Researcher: The target is regulator of ribonuclease activity A from Escherichia coli, and the binder is a 63-residue helical minibinder.

Target sequence: MKYDTSELCDIYQEDVNVVEPLFSNFGGRASFGGQIITVKCFEDNGLLYDLLEQNGRGRVLVVDGGGSVRRALVDAELARLAVQNEWEGLVIYGAVRQVDDLEELDIGIQAMAAIPVGAAGEGIGESDVRVNFGGVTFFSGDHLYADNTGIILSEDPLDIE

Starting binder: MLNLEGLSEEELFALQDRLLEEAKDDEEGRKEVYRDFFHYVFIVLDSTDLAEEAARRVDRYRR

The predicted pose of the binder on its target:
């Protein structure tokens, strides 16, 4: 599905929440959207492996990594797992690495920065919790739409058809 | 799970330091200490600064 966040904002105005422009797309899918699942983890991507090995069709993983750019939460291995399980995209309040590999994958990967240092894999974190970044609060089950202009969130699915 | 509510920032990290030192030869014990502190500072308090400080202290024990 190809989304136009500028058009959606014109149509829905204050009925959508616009995420602050802190992100760039490092993945190979420019436009993506779906129902979100939230997770909070700090410089540890072990729980992300557990979540992304689930069926991701129509879903987007929203990761509050605290905005840390000291260690990348997403690398090529994790992103390939997400593609294998049909995730629409990832939104990372944090960093990624191996961006030359990421750009070749059919998945959206919005993140703040790239850093070559990897995260720990102990699995410390919590999913399905309230997440707040970019001036927006995210709850699992909300609907996210993204393109290279930006990211928007809606409690209810938007009428795209 | 430890009850960390009511501790000042200085008391919180003094406690973390003590618990990590007590578990200096016990990798699983250090992970459990960090898990408790992470839950409080990042999940409950939603504080990136405190989460970074808690993580930095655990880094001192990594092999």
């Amino acid at each position: 599905m190809k989304y136009d966040t500028s058009e959606l904002c014109d149509i829905y105005q204050e009925d959508v929440n616009v995420v602050e422009p802190l992100f760039s797309n490092f993945g190979g899918r420019a436009s993506f959207g779906g129902q979100i699942i939230t997770v909070k983890c700090f410089e540890d991507n072990g729980l992300l492996y557990d979540l992304l090995e689930q069926n991701g069709r129509g879903r987007v993983l929203v990761v509050d990594g605290g905005g840390s750019v000291r260690r990348a939460l997403v690398d090529a291995e994790l992103a390939r797992l997400a593609v294998q399980n049909e995730w629409e995209g990832l939104v990372i309040y944090g960093a990624v690495r191996q961006v030359d590999d990421l750009e070749e994958l059919d998945i959206g990967i919005q993140a703040m920065a790239a850093i070559p240092v990897g995260a720990a894999g102990e699995g410390i974190g919590e999913s399905d919790v309230r997440v707040n970044f970019g001036g927006v609060t995210f709850f699992s089950g909300d609907h996210l739409y993204a393109d290279n202009t930006g990211i928007i969130l809606s409690e209810d699915p938007l009428d795209i058809e | 799970m430890l009850n960390l509510e009511g501790l000042s920032e200085e008391e919180l990290f003094a406690l973390q330091d003590r618990l990590l030192e007590e578990a200096k030869d016990d990798e699983e014990g250090r992970k459990e200490v960090y898990r408790d502190f992470f839950h409080y500072v990042f999940i409950v308090l939603d504080s990136t600064d405190l989460a970074e400080e808690a993580a930095r202290r655990v880094d001192r024990y990594r092999r």

Where do they meet?

Modeller: On a patch of strands and loops, where the target's nonpolar C41, F42 and I124 lie among its charged K40, E43, D64, R70, E122 and E126. Every structure and outcome here is a prediction, not a measurement.

Researcher: Call the best design so far the template. Binder loop residue D46 forms a salt bridge with target K40, close to the similarly charged target D64. What does D46->T do?

Modeller: The design ranks lower and cannot be placed reliably on the target. The bridge probably matters more than any repulsion from D64.

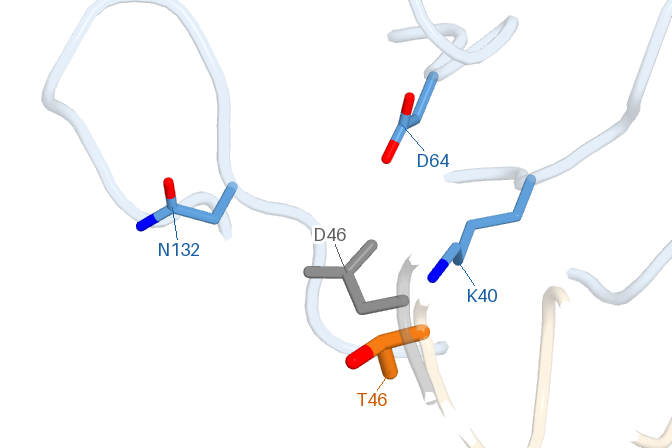
D46->T, with the old side chain gray, the new one orange, and target K40, D64 and N132 blue. Throughout, dashed lines are the polar contacts of just the one model drawn; the description keeps to bonds found in a majority of the models.

Researcher: Binder R62, in helix 3, only grazes target A120. What about R62->Y?

Modeller: It is a poorer predicted binder, with no dependable placement. So faint a contact doesn't explain that.

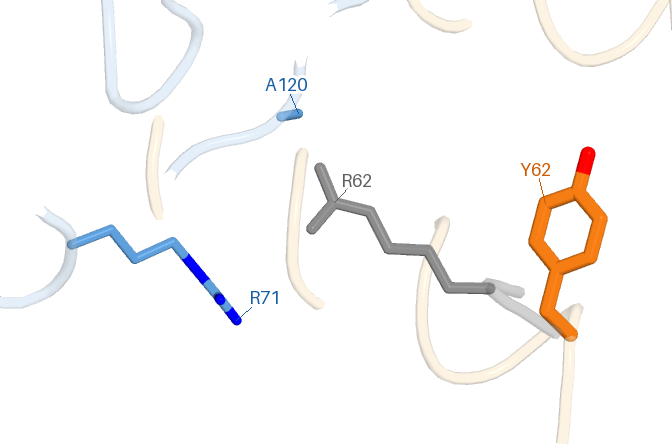
R62->Y beside target R71 and A120.

Researcher: In helix 2, binder H39 hydrogen bonds to target E126. How does H39->Y fare?

Modeller: It probably comes out behind. Tyrosine keeps the bond and binder D59 gains a salt bridge to target R71, but packing against target G125, D64 and G66 is reduced. The larger ring may shift the binder.

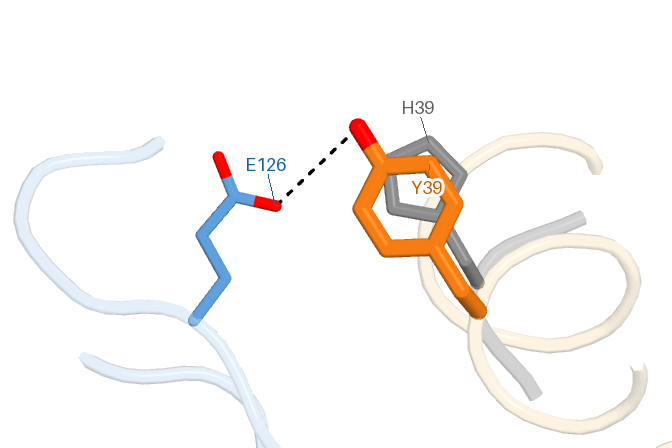
H39->Y beside target E126.

Researcher: Binder A55, in helix 3, rests against target F42. And A55->K?

Modeller: That is expected to be a far stronger binder, and it becomes the template. Lysine packs against both target F42 and E43, so it likely covers surface that alanine cannot reach.

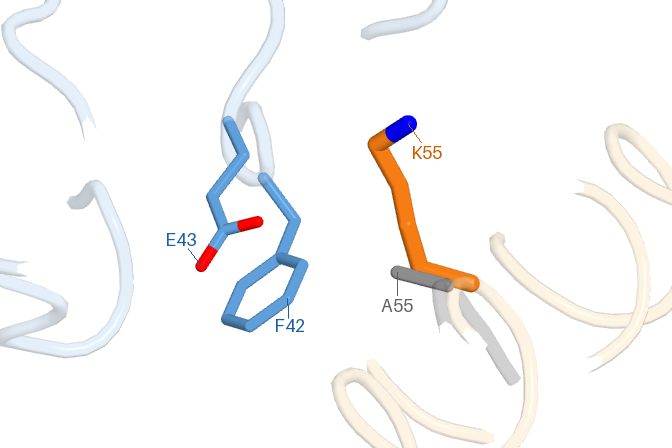
A55->K with target F42 and E43.

Researcher: The binder's own F42, in helix 2, touches target K40, C41, F42, D64 and G66, and its backbone hydrogen bonds to K40. What happens with F42->D?

Modeller: It ranks far lower, and its placement is uncertain. Aspartate presumably gives up the ring's broad packing while bringing negative charge near target D64.

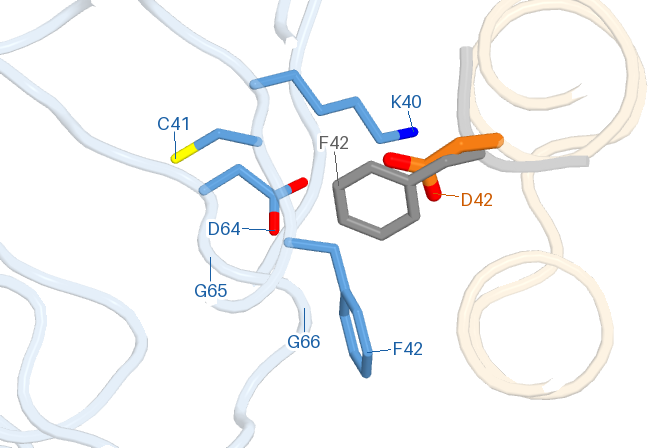
Binder F42->D among target K40, C41, F42, D64 and G66.

Researcher: Now take Q16->D, T48->A and K55->S together. Binder Q16, in helix 1, has no lasting target contact. T48, in helix 3, touches target G66 and hydrogen bonds to its backbone, and K55 lies against target F42 and E43.

Modeller: The design comes out ahead, and all three mutations enter the template. D16 makes no steady contact, A48 keeps the packing without the bond, and S55 touches target F42 while hydrogen bonding to E43. Binder R56 and D59 gain packing and a salt bridge, respectively, with target R70, though D59 also nears the acidic E43. No single mutation can take the credit.

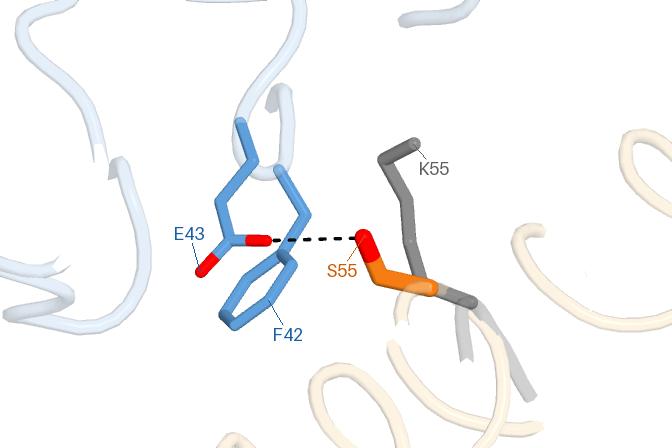
K55->S with target F42 and E43.

Researcher: What of F13->I, A51->M and V58->A? Binder A51, in helix 3, touches target F42, while F13 in helix 1 and V58 in helix 3 lack stable target contacts.

Modeller: The design ranks about level, so the template stays. M51 still meets target F42, and the other two remain out of contact. Binder F38 trades target F42 for K40. The mutations may be neutral or may cancel out.

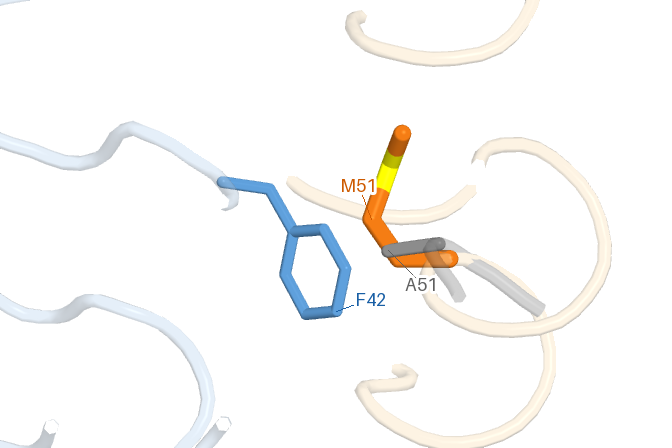
A51->M beside target F42.

Researcher: Binder E52, in helix 3, lies against target F42 and R70 and forms a salt bridge with the latter. What does E52->Y give?

Modeller: A slightly poorer predicted binder. Tyrosine touches both residues but cannot pair charges, which may be the cost. Binder S55 also loses its bond to target E43, and binder R56 leaves R70.

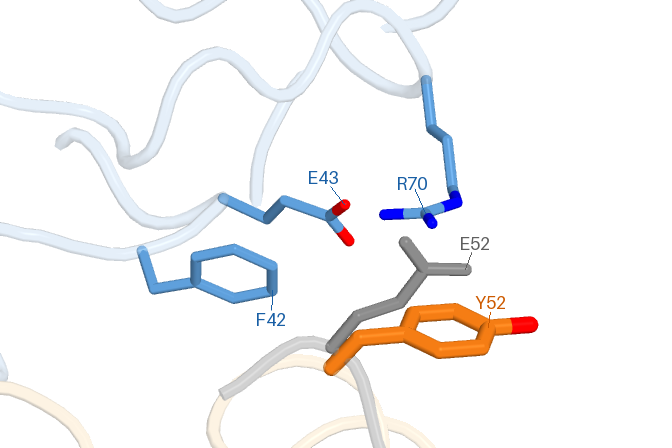
E52->Y with target F42, E43 and R70.

Researcher: And S55->V, replacing the serine that touches target F42 and bonds to E43?

Modeller: The prediction is about unchanged, and serine stays. Valine keeps the packing without the hydrogen bond, suggesting that bond is dispensable.

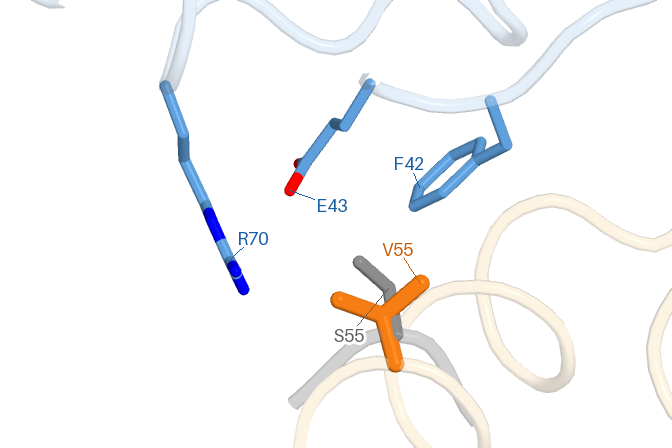
S55->V with target F42, E43 and R70.

Researcher: Consider K31->H in helix 2, with A48->F and R56->Q in helix 3. The old residues touch target E122, G66 and R70, respectively, with R56 and R70 sharing a positive charge.

Modeller: This is computed to be highly unfavorable, with no clear binding arrangement. Phenylalanine might crowd the target's G66 loop, but the three effects can't be separated.

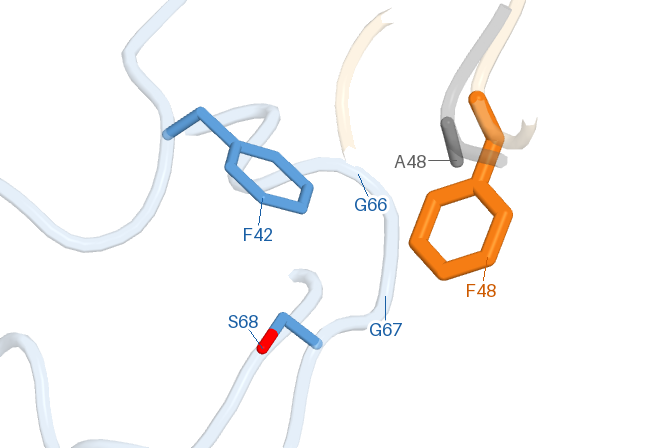
A48->F near target F42, G66, G67 and S68.

Researcher: Binder I43, in helix 2, sits against target K40 and E126. How about I43->H?

Modeller: It is expected to be a far weaker binder and has no reliable placement. A polar ring may fit the carbon stretches of those side chains less well than isoleucine.

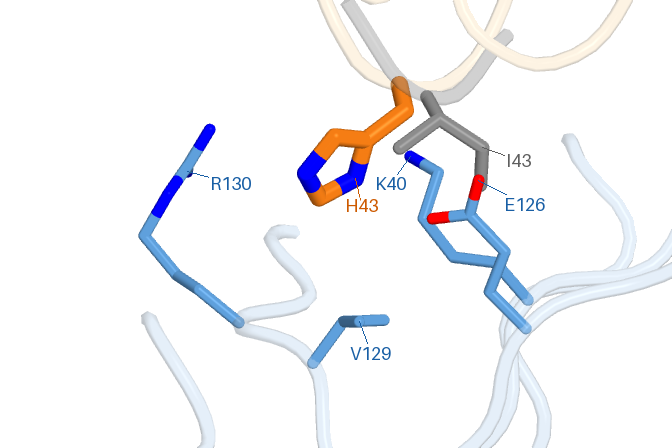
I43->H near target K40, E126, V129 and R130.

Researcher: Suppose K31->Y, F42->Y and D46->Y come together. Binder K31 touches target E122, binder F42 covers the patch around target C41, and D46 pairs with target K40.

Modeller: The design falls far behind in the prediction, its position unresolved. Disturbing two partners of target K40 is a plausible cause, though no mutation is isolated.

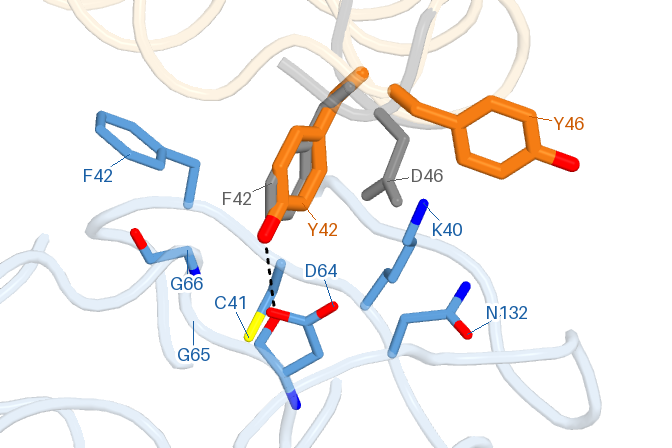
Binder F42->Y and D46->Y among target K40, C41, F42, D64, G66 and N132.

Researcher: Back at binder S55, beside target F42 and bonded to E43, what does S55->H do?

Modeller: It ranks about the same and isn't kept. Histidine packs against both residues, while binder R56 and D59 lose their packing and bridge with target R70. The position seems to accept varied side chains.

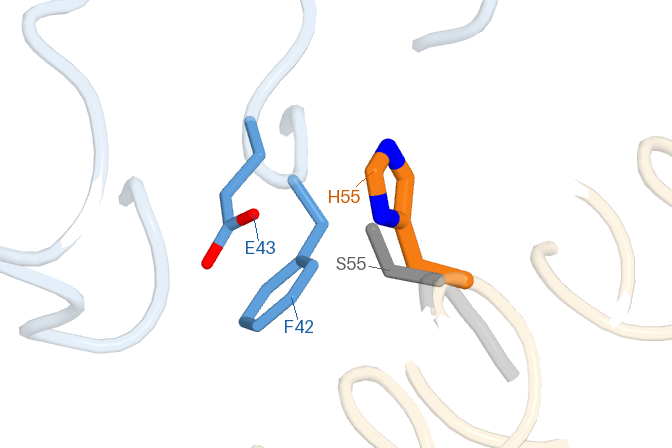
S55->H with target F42 and E43.

Researcher: And I43->R, where isoleucine meets target K40 and E126?

Modeller: That ranks far lower. Arginine gains a salt bridge to E126 and touches target V129, but leaves K40. Binder F42 loses its backbone bond to K40, and binder H39 its bond to E126. As with histidine, the likely loss is isoleucine's compact nonpolar fit, which a new charge pair doesn't replace.

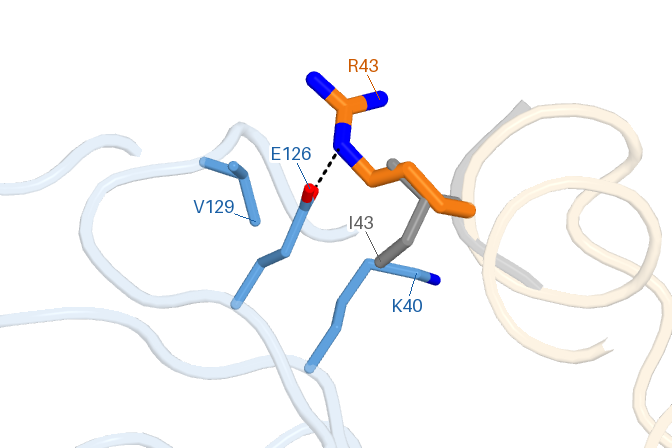
I43->R with target K40, E126 and V129.

Researcher: What about H39->E, at the histidine that bonds to target E126?

Modeller: It comes out about even, and the template stands. Glutamate puts like charges together, and binder I43 loses contact with E126. Apparently the histidine's bond contributes little.

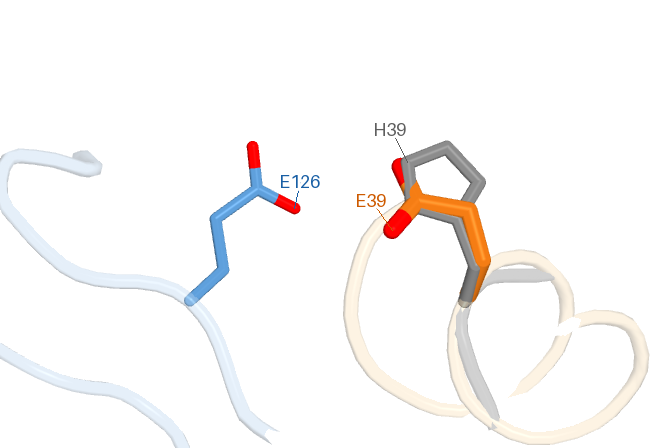
H39->E beside target E126.

Researcher: Take R35->W, H39->R and R56->Q. Binder R35, in helix 2, brushes target I124, H39 bonds to target E126, and R56 lies against target R70.

Modeller: It is a far poorer predicted binder. W35 packs against target I124 and G125, R39 forms a salt bridge with E126, and Q56 hardly reaches R70. Binder K31 and I43 lose some packing, and binder E52 nears the acidic target E43. These mixed changes don't clearly explain so large a drop.

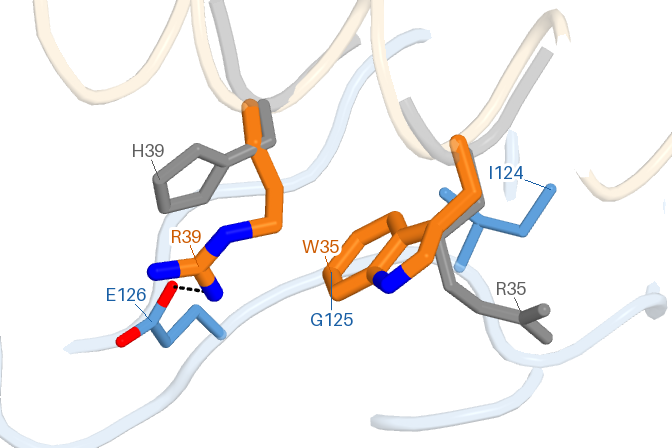
R35->W and H39->R with target I124, G125 and E126.

Researcher: What does A51->M do alone, where alanine touches target F42?

Modeller: It ranks slightly higher and becomes the template. Methionine may cover that ring more fully, although binder F38 loses contact with it, S55 loses its bond to target E43, and R56 its packing with target R70. The earlier companion mutations may have masked this small gain.

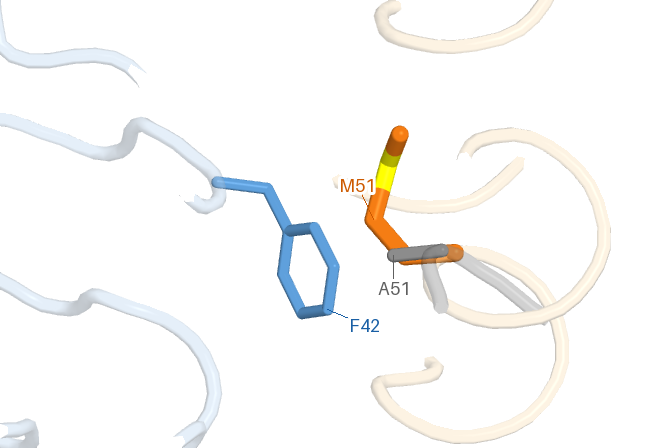
A51->M beside target F42.

Researcher: In this template, binder E52 only touches target F42. How does E52->I fare?

Modeller: It is computed to be slightly unfavorable. Isoleucine keeps that contact and binder S55 bonds to target R70, but binder K31 loses its bond to target E122 and its packing with I124. With no salt bridge to lose here, both replacements at 52 may simply suit the polar surroundings less well than glutamate.

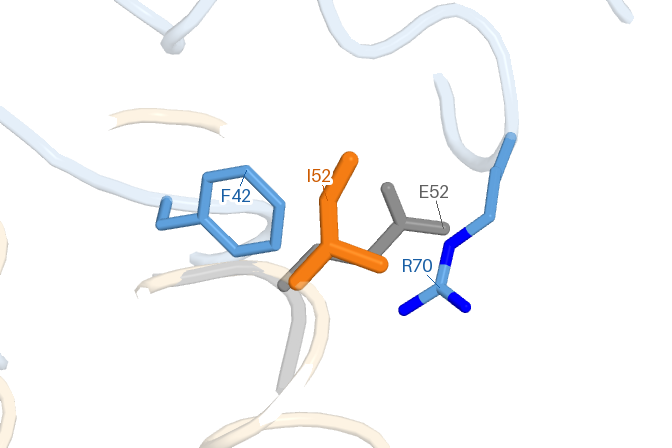
E52->I with target F42 and R70.

Researcher: And E27->P, H39->E and A48->P? Binder E27, in helix 2, is near the similarly charged target E122, H39 bonds to target E126, and A48 touches target G66.

Modeller: The design ranks about level and isn't adopted. P27 has no lasting contact, E39 sits near E126's negative charge, and P48 still touches G66. Proline may be tolerated because both positions lie toward the starts of their helices.

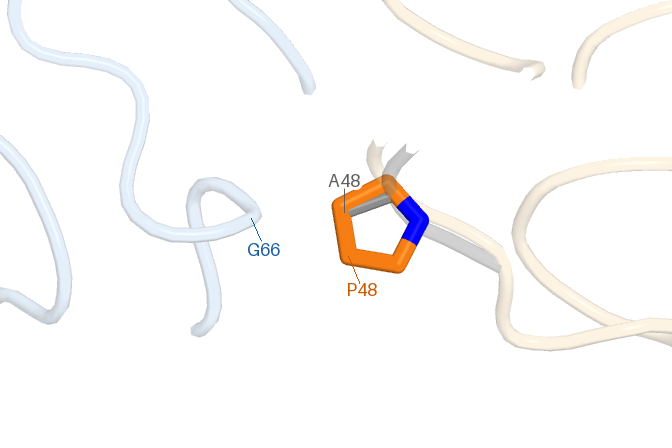
A48->P beside target G66.

Researcher: Which design is best overall?

Modeller: The one carrying Q16->D, T48->A, A51->M and A55->S, which ranks far above the start and has a confidently predicted interface.

Its sequence: MLNLEGLSEEELFALDDRLLEEAKDDEEGRKEVYRDFFHYVFIVLDSADLMEEASRRVDRYRR

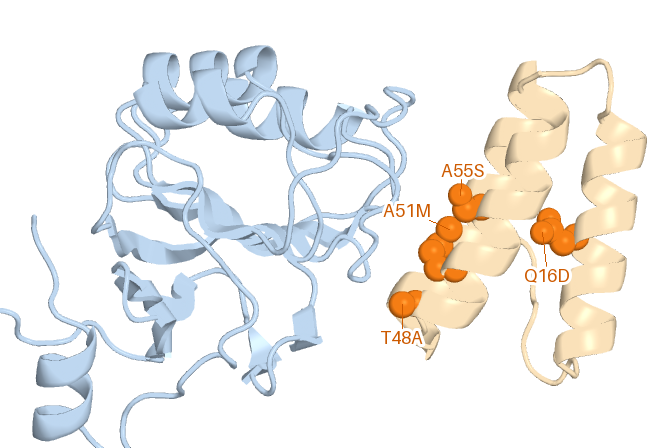
The final complex, with the target pale blue, the binder pale orange, and side chains that differ from the start as orange spheres.

Researcher: What does this target want from a binder?

Modeller: The predictions favor a nonpolar face on helix 2: binder Y34 and F38 against target I124, phenylalanine at 42 over target K40, C41, D64 and G66, and isoleucine at 43 beside K40. Aspartate at 46 adds a salt bridge to that lysine.

On helix 3, they favor surrounding target F42, with slight preferences for methionine at 51 and glutamate at 52. Position 55 seems to want more than alanine: lysine is far ahead of it, and serine, valine and histidine rank alike in a later template. Compact residues fit at 48, and 39 accepts histidine or glutamate, though probably not tyrosine.

They disfavor aspartate at binder position 42, histidine or arginine at 43, threonine at 46 and tyrosine at 62. Rings at 31 or 35, phenylalanine at 48 and glutamine at 56 are suspect only from combinations. Above all, they favor preserving the fit around target K40 over adding salt bridges to target E126.